# Antibody mutations at the MsrA interface

The target was bacterial peptide methionine sulfoxide reductase MsrA.

Target sequence: MIRHLLPLLFVSLAACAKPDTTESTNMETKAKTELATFGAGCFWCVEAVFEGLDGVHDVQSGYMGGEVKDPTYREICSGLTGHAEVIQIQFDPETVSYETLLDWLWRSHDPTTLNRQGADTGTQYRSAIFTHSDVQQKAAEASKIAAQPAFKDPIVTEITPASTFYPAEAYHQDYYKLNPNAPYCQVVIKPKLKKLELE

Starting antibody Fv, numbered sequentially along each chain: VH: EVQLVESGGGLVQPGRSLRLSCTASGFTFSKYFMDWVRQAPGKGLEWVAEIGHKGSKYHTEYAESVKGRFTISRDDSKSIVYLQMNSLRTEDTALYYCTRIWFGKGGYSVPGGMDVWGKGTTVTVSS VL: DIQMTQSPSSVSASVGDRVTITCRASQSINSYLNWYQQKPGKAPKLLIYKASNLQSGVPSRFSGSGSGTDFTLTISSLQPEDFASYFCQQDRGETITFGGGTKVEME

Predicted complex (target, then binder):
Amino acid sequence: MIRHLLPLLFVSLAACAKPDTTESTNMETKAKTELATFGAGCFWCVEAVFEGLDGVHDVQSGYMGGEVKDPTYREICSGLTGHAEVIQIQFDPETVSYETLLDWLWRSHDPTTLNRQGADTGTQYRSAIFTHSDVQQKAAEASKIAAQPAFKDPIVTEITPASTFYPAEAYHQDYYKLNPNAPYCQVVIKPKLKKLELE
Amino acid sequence: EVQLVESGGGLVQPGRSLRLSCTASGFTFSKYFMDWVRQAPGKGLEWVAEIGHKGSKYHTEYAESVKGRFTISRDDSKSIVYLQMNSLRTEDTALYYCTRIWFGKGGYSVPGGMDVWGKGTTVTVSS
Amino acid sequence: DIQMTQSPSSVSASVGDRVTITCRASQSINSYLNWYQQKPGKAPKLLIYKASNLQSGVPSRFSGSGSGTDFTLTISSLQPEDFASYFCQQDRGETITFGGGTKVEME
């Protein structure tokens, strides 16, 4: 039978370590990298804040927290998918701690406005921390309590276990870097980066 | 009644510019993505451009055939979407439709499709 | 851009016939496919959204199926008012593209 003539070499690899297919990839990121996932309004802005930090190896814009699978940007903009716009950060915890990333999160957005970030209104713009471990959960809860005195109104940031991360369309990745003269970048992102002393 | 009315079409020479307008009524214009679709005489439908609502930060997309020459914009206070067409070519000759993409509320499912169309405005580019 | 290949380009049919129109995407578009009807001198009319959902006011003789790359519009029993052109359209990608159209005409 043709199936026996093409017993995919991958079938012979079934004797290999299936459990290892999801683990460490390339050594250039070192085996010690960790993920952090934050929603803090428009992911173009959040991406720009975090992609410049030492110890951050990769920042991907995407969607998390809703029930719609593989959502399009058009769908997300409806506010009906339950997804937040998020960034997912791959970082080296020996160079930058999760607690330090949380400090940058509080400094870089208004965590007291339910389902809104400035002029950006909708559930997709909500403040959220999606945690990748119990250690992160506890760190996020403690960080939220510690950050409250900096804000007049209560912090409303959602803290919940991470779910499926859906990468946003390629146009949304590295948006500030590739589109520095776009109106949103000049009016919203650039002033924020300057205030944070990242530019 | 939900309605889209295009205007601004006409006869122009190649290399010139033209601005189309689409006036919307009967719905909350500011909650919808708006698109332009064109149809050359005897030909099929070709998507031209899209502009999102405020929640999308007025995100724009363009067909490759018009990118860099056409600009879509909107004025939510007037419920008007515009198409600025620069460096017009004979290939831009078409009936230009204004459409909306429905993003319904209350339902689970993704809203989809261009559910309302205008009657179109004709652009003819010739010497 | 995602190419949409629609076939056939035309079909001759009689009232009562079953008509099938196909649309193929150059890459997976999940179920992000819409179907439109256009009569001569008129604007297109949305028939089916998200591959299989019938738009309000569209007769039940129209149905859509498919996912991924291959999609079908079926008219189960052609009526006189169904002689028109039909277009598929994807909205999964950053850009929107239409199929080339299928003209359904009287035999």
């Amino acid at each position: 039978m043709i199936r026996h003539l093409l017993p995919l070499l991958f079938v012979s690899l079934a004797a290999c370590a299936k459990p290892d297919t999801t683990e460490s990839t390339n050594m250039e990121t070192k085996a010690k990298t960790e993920l952090a996932t934050f929603g803090a309004g428009c992911f173009w802005c959040v991406e720009a804040v975090f992609e410049g930090l030492d110890g951050v190896h990769d920042v991907q814009s995407g969607y998390m927290g809703g029930e719609v699978k593989d959502p399009t940007y058009r769908e997300i903009c409806s506010g009906l998918t339950g997804h937040a716009e998020v960034i997912q950060i791959q970082f080296d915890p020996e160079t930058v701690s999760y607690e330090t990333l949380l400090d940058w999160l509080w400094r870089s957005h208004d965590p007291t406005t339910l389902n809104r970030q400035g002029a950006d209104t909708g559930t997709q713009y909500r403040s959220a921390i999606f945690t990748h471990s119990d250690v992160q959960q506890k760190a996020a809860e403690a960080s939220k309590i510690a950050a409250q005195p900096a804000f007049k109104d209560p912090i409303v940031t959602e803290i919940t276990p991470a779910s499926t991360f859906y990468p946003a369309e390629a146009y949304h990745q590295d948006y500030y870097k590739l589109n520095p003269n776009a109106p949103y970048c000049q009016v919203v992102i650039k002033p924020k980066l300057k205030k944070l002393e990242l530019e | 009644e939900v309605q889209l009315v295009e205007s601004g079409g006409g006869l122009v020479q190649p290399g010139r510019s033209l601005r189309l307008s689409c006036t919307a009524s009967g719905f909350t214009f500011s909650k919808y993505f708006m698109d332009w679709v064109r149809q050359a005489p005897g030909k099929g439908l070709e998507w031209v451009a899209e502009i999102g609502h405020k929640g999308s930060k007025y995100h724009t997309e363009y067909a490759e055939s018009v990118k860099g020459r056409f600009t879509i914009s909107r004025d939510d206070s007037k419920s008007i979407v515009y198409l600025q067409m620069n460096s017009l070519r004979t290939e831009d000759t078409a009936l230009y439709y204004c459409t909306r993409i429905w993003f319904g509320k209350g339902g689970y499912s993704v809203p989809g499709g261009m559910d309302v169309w205008g009657k179109g405005t004709t652009v003819t580019v010739s010497s | 851009d995602i190419q949409m290949t629609q076939s056939p380009s035309s079909v001759s049919a009689s009232v009562g016939d079953r008509v099938t129109i196909t649309c193929r995407a150059s890459q997976s578009i999940n179920s992000y496919l819409n179907w439109y009807q256009q009569k001569p001198g008129k604007a297109p009319k949305l028939l089916i959204y998200k591959a299989s959902n019938l738009q309000s006011g569209v007769p039940s003789r129209f149905s859509g199926s498919g996912s991924g790359t291959d999609f079908t519009l079926t008219i189960s029993s052609l009526q006189p008012e169904d002689f028109a052109s039909y277009f598929c359209q994807q909205d999964r990608g950053e850009t929107i593209t239409f199929g080339g159209g299928t003209k359904v005409e009287m035999e």

Structures and outcomes alike were computed, with each verdict resting on a predicted interface rather than an assay.

## Heavy CDR2 and the CDR3 loops

The first candidate, heavy H59I in CDR2, ranked level with the starting design, which remained the baseline. Isoleucine lay against target Tyr73 and Tyr171 as histidine had, suggesting that this contact did not require a ring. Heavy His53 lost its hydrogen bond to the target Cys77 backbone, and heavy Phe103 left target Ser78, at no evident cost.

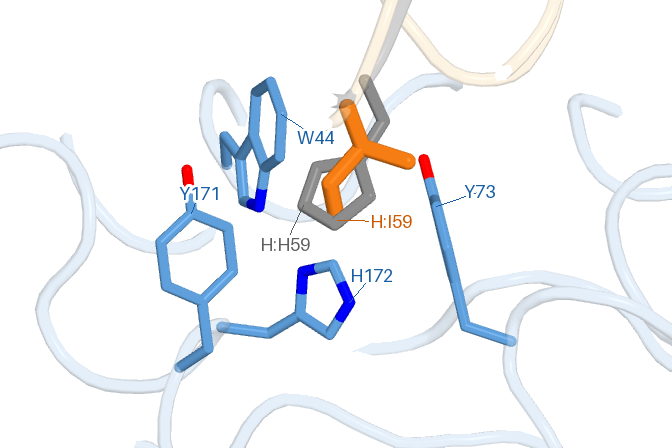
Heavy H59I, with the old side chain gray, the new one orange, and target Trp44, Tyr73 and Tyr171 blue. Dashes in these pictures mark polar contacts in a single prediction; the discussion ignores those that don't recur across predictions.

Heavy V110R + light E94Y, both in CDR3 loops, gave a predicted loss. Light Glu94 had touched target Glu169 and made hydrogen bonds with target Arg74 and the Tyr171 backbone, whereas heavy Val110 had only grazed target Glu75. The candidate could not be placed reliably. The glutamate had more to lose, but either mutation could have been responsible.

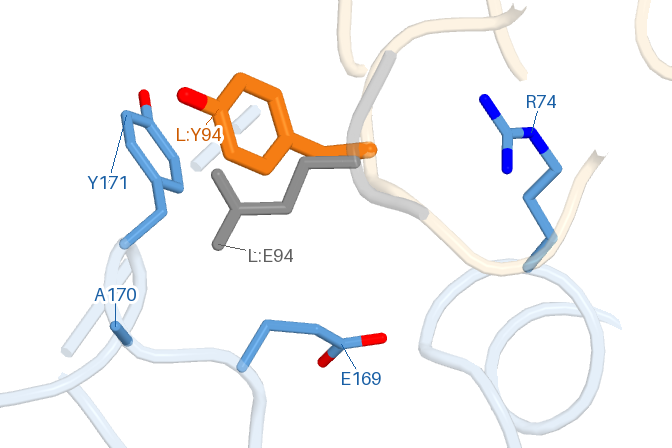
Light E94Y beside target Arg74, Glu169, Ala170 and Tyr171.

Heavy K57N + F103L left the ranking essentially unchanged. In CDR2, heavy Lys57 had reached target Cys42, Trp44 and Tyr184 and hydrogen-bonded to Tyr125; the shorter asparagine kept only Tyr184. In CDR3, leucine retained target Ser78 but gave up Arg74. The lost contacts seemed dispensable in this pairing.

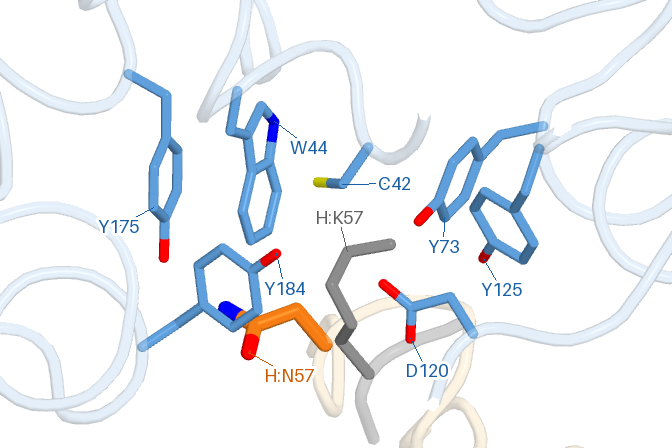
Heavy K57N among target Cys42, Trp44, Tyr125 and Tyr184.

Heavy V110Y made no appreciable difference in silico. Tyrosine brushed target Val68 as well as Glu75, but the larger side chain settled firmly against neither.

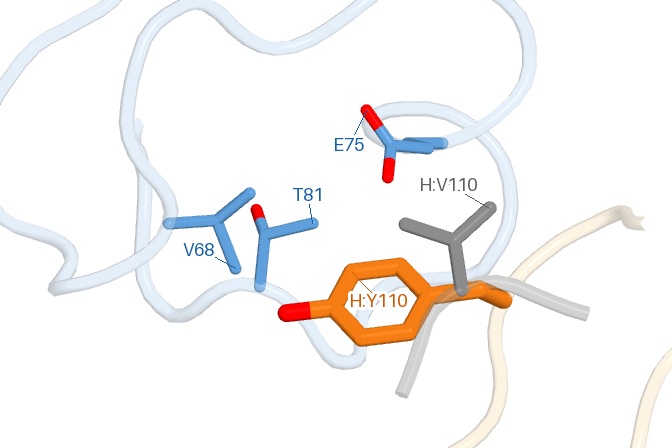
Heavy V110Y near target Val68, Glu75 and Thr81.

Light G93L, in CDR3, ranked alongside the baseline. This position hydrogen-bonded to target Arg74 through its backbone, and leucine preserved that bond without adding a contact.

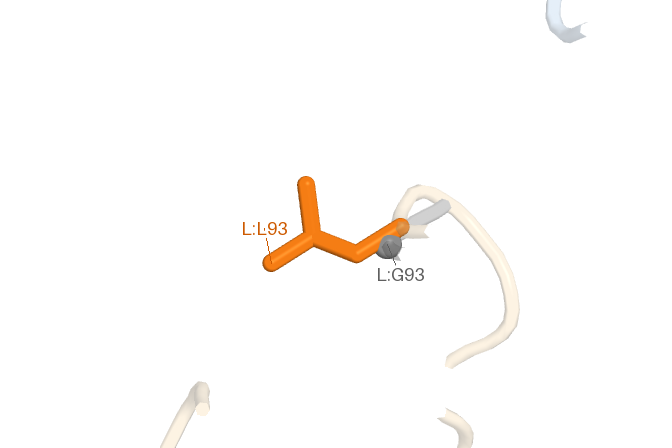
Light G93L, with no target residue close enough to draw.

## Heavy CDR2 and the light-chain loops

Heavy K57P was a poorer predicted binder. No dependable pose emerged to show what became of lysine's contacts with target Cys42, Trp44, Tyr125 and Tyr184. Since asparagine had been tolerated here, proline's restricted backbone and missing amide hydrogen were likelier causes than the loss of charge.

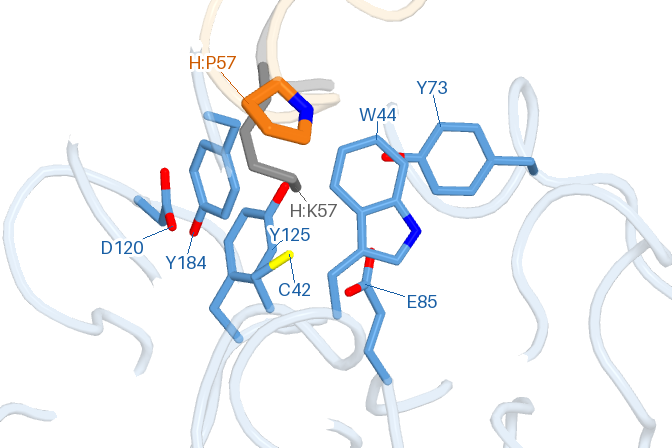
Heavy K57P with target Cys42, Trp44, Tyr125 and Tyr184.

Heavy S56D + light G93N underperformed severely in silico. Heavy Ser56 had nestled against target Tyr73 and Cys77, its backbone bonded to Tyr73, while light Gly93 had bonded to target Arg74. The new arrangement was uncertain. Because light position 93 had accepted leucine, suspicion fell on placing a charged aspartate against the target helix, though that mutation was never tested alone.

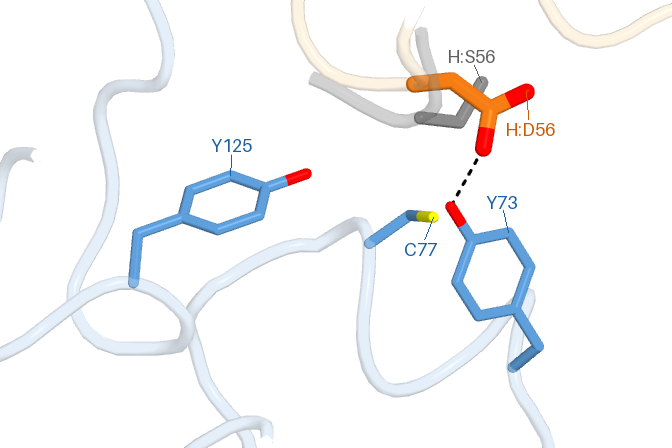
Heavy S56D beside target Tyr73, Cys77 and Tyr125.

Heavy F103L + light Y32F brought a large predicted loss, with no trustworthy pose. Light Tyr32, in CDR1, had rested on target Thr72 and Glu75 and hydrogen-bonded to the latter. Phenylalanine keeps the ring but lacks the hydroxyl. Heavy F103L had already appeared in a neutral pair, so the missing hydroxyl was the more plausible cause.

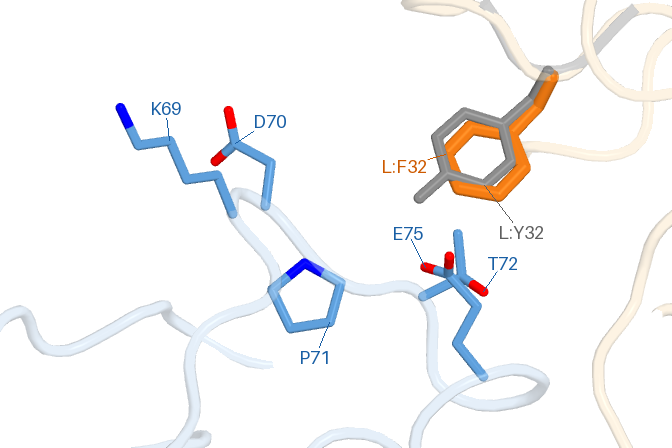
Light Y32F, laid onto the baseline's pose, near target Asp70, Thr72 and Glu75.

With heavy E50D + light Y32L, the design ranked far worse, and its placement was unresolved. Heavy Glu50, in CDR2, had formed a salt bridge with target Arg74 that the shorter aspartate might struggle to keep. Leucine removed both the ring and the hydroxyl facing target Glu75. Their separate costs were unknown.

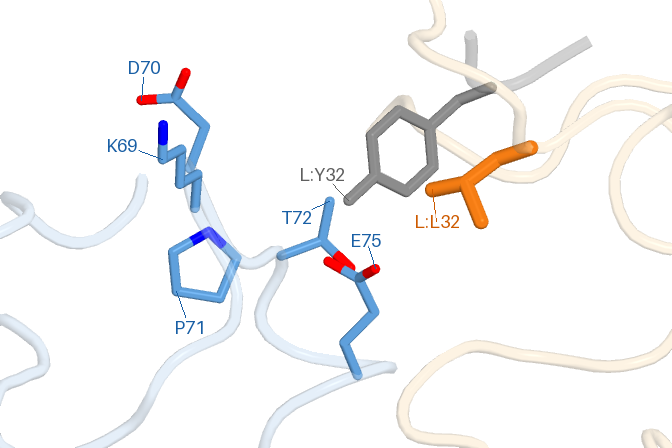
Light Y32L beside target Asp70, Thr72 and Glu75.

## Heavy CDR2 and CDR3

Heavy K57H + F103V outperformed the starting design in silico and became the baseline. Histidine kept lysine's packing with target Cys42, Trp44 and Tyr184, added packing with Asp120 and Tyr125, and hydrogen-bonded to Asp120 instead of Tyr125. Heavy Val103 made no consistent contact. A polar ring plausibly suited this aromatic pocket and its acidic residue, although neither mutation was isolated.

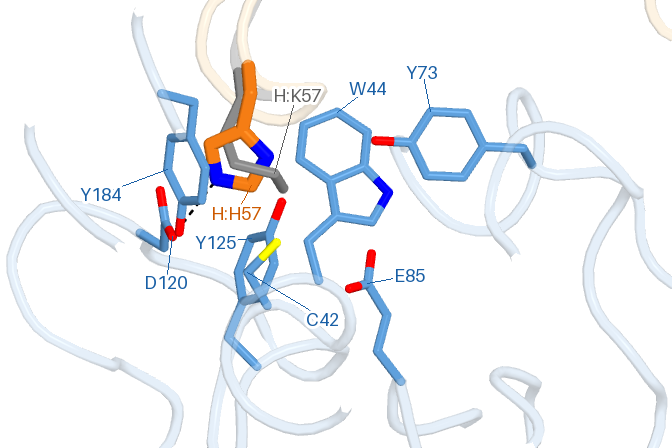
Heavy K57H among target Cys42, Trp44, Asp120, Tyr125 and Tyr184.

Heavy G55D + H57P was expected to hurt binding. Aspartate kept glycine's backbone bond to target Tyr125 and gained packing and a hydrogen bond at Thr121, while heavy Lys54 bonded to the target Ala119 backbone. Proline, however, lost histidine's contacts with target Asp120 and Tyr125. Given its earlier showing, proline probably outweighed those additions.

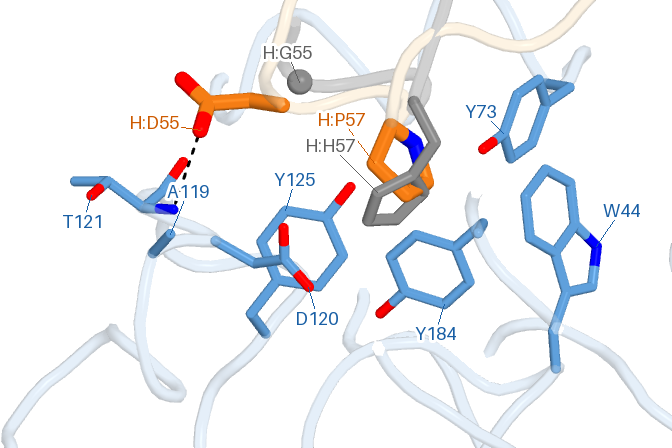
Heavy G55D + H57P near target Ala119, Asp120, Thr121 and Tyr125.

Heavy G55N + V110I produced a predicted gain, and both mutations were carried forward. Asparagine retained the backbone bond to target Tyr125, leaned against that residue and hydrogen-bonded to the Thr121 backbone. Where valine had found no lasting contact, isoleucine met target Glu75, Leu80 and Thr81. The polar link, the longer hydrophobic side chain or both could have helped.

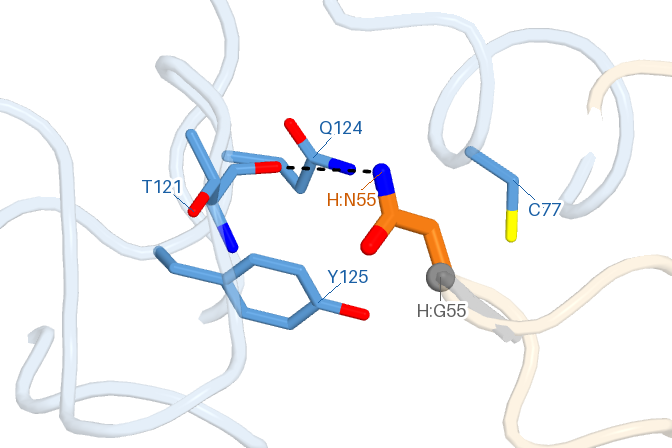
Heavy G55N beside target Cys77, Thr121, Gln124 and Tyr125.

## Around target Arg74 and Cys77

Heavy F33W, in CDR1, was a better predicted binder and joined the baseline. Tryptophan covered target Arg74 and Cys77 as phenylalanine had, and extended to Tyr73. Broader coverage of the helix apparently outweighed a lost hydrogen bond between light Arg92 and the target Asp70 backbone.

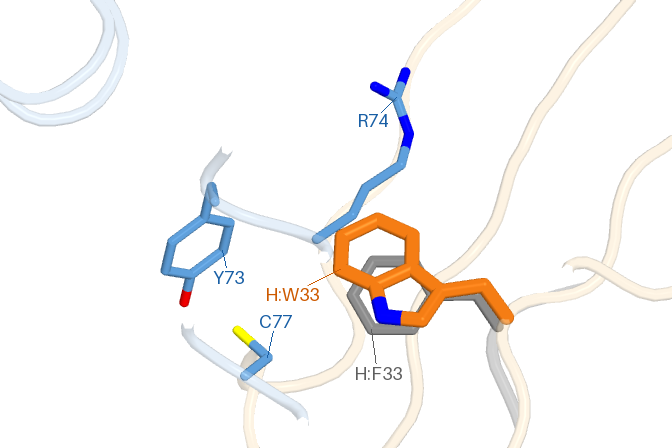
Heavy F33W with target Tyr73, Arg74 and Cys77.

Heavy E50W + I110F ranked far worse than that baseline. Tryptophan still touched target Arg74 but could not form a salt bridge. Light Asp91 supplied one instead, yet the arginine lost its backbone bonds from light Gly93 and Glu94 and its contact with light Ile96. Phenylalanine kept target Glu75 and Thr81 but lost Leu80. Disruption around the arginine seemed the larger problem, though the pairing left this unproven.

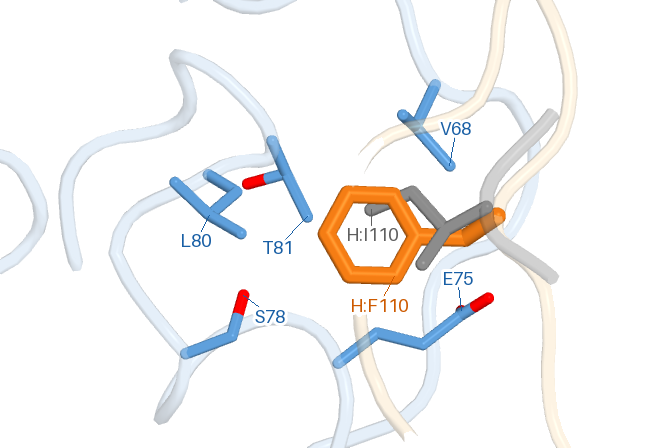
Heavy I110F near target Glu75, Leu80 and Thr81.

Heavy N55R caused a large predicted loss. In this baseline, asparagine lay against target Cys77. Arginine gave up that contact, kept the backbone bond to target Tyr125 and bonded to the Ser78 and Thr121 backbones. Further away, heavy Ile110 left target Thr81, and light Tyr32 lost a bond to the target Asp70 backbone. Accommodating the long, charged side chain may have shifted the wider interface.

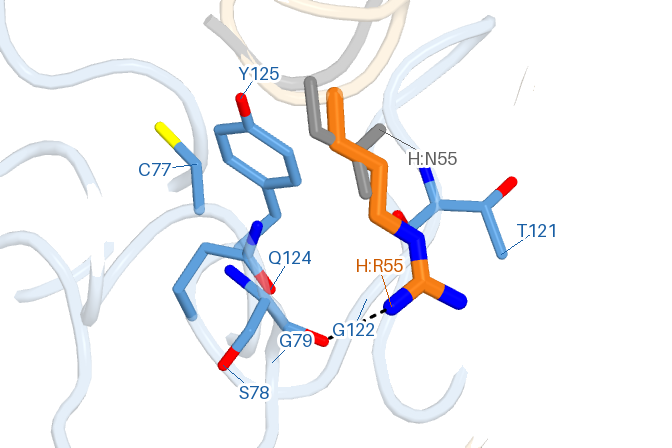
Heavy N55R among target Cys77, Ser78, Thr121 and Tyr125.

## The whole interface

The best design carried heavy F33W + G55N + K57H + F103V + V110I with an unchanged light chain, and ranked far better than the start in silico.

Its sequence: VH: EVQLVESGGGLVQPGRSLRLSCTASGFTFSKYWMDWVRQAPGKGLEWVAEIGHKNSHYHTEYAESVKGRFTISRDDSKSIVYLQMNSLRTEDTALYYCTRIWVGKGGYSIPGGMDVWGKGTTVTVSS VL: DIQMTQSPSSVSASVGDRVTITCRASQSINSYLNWYQQKPGKAPKLLIYKASNLQSGVPSRFSGSGSGTDFTLTISSLQPEDFASYFCQQDRGETITFGGGTKVEME

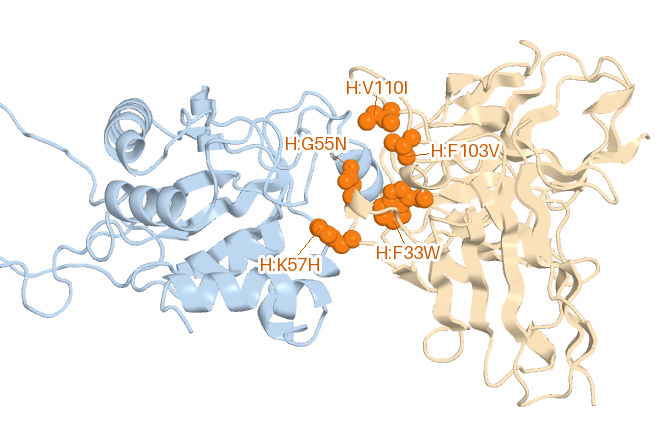
The final complex, with the target pale blue, the binder pale orange and the mutated side chains as orange spheres.

The predictions favored a binder that enclosed the target helix around Arg74. That arginine was best served by the reach and charge of heavy Glu50, together with backbone hydrogen bonds from light CDR3. Beside it, the preferred residues were a broad aromatic tryptophan at heavy 33 and, probably, a small neutral serine at heavy 56. Target Glu75 paired with light Lys50 and appeared to need the hydroxyl of light Tyr32.

Paired mutations supported histidine at heavy 57 for the pocket around target Trp44 and Asp120, a compact neutral asparagine at heavy 55, and isoleucine at heavy 110 against target Leu80. Heavy 59, heavy 103 and light 93 showed some latitude.

The predictions argued against proline at heavy 57 and arginine at heavy 55. Less directly, they discouraged aspartate at heavy 56 and replacing heavy Glu50, light Tyr32 or light Glu94. New hydrogen bonds did not guarantee a predicted gain when established contacts were lost.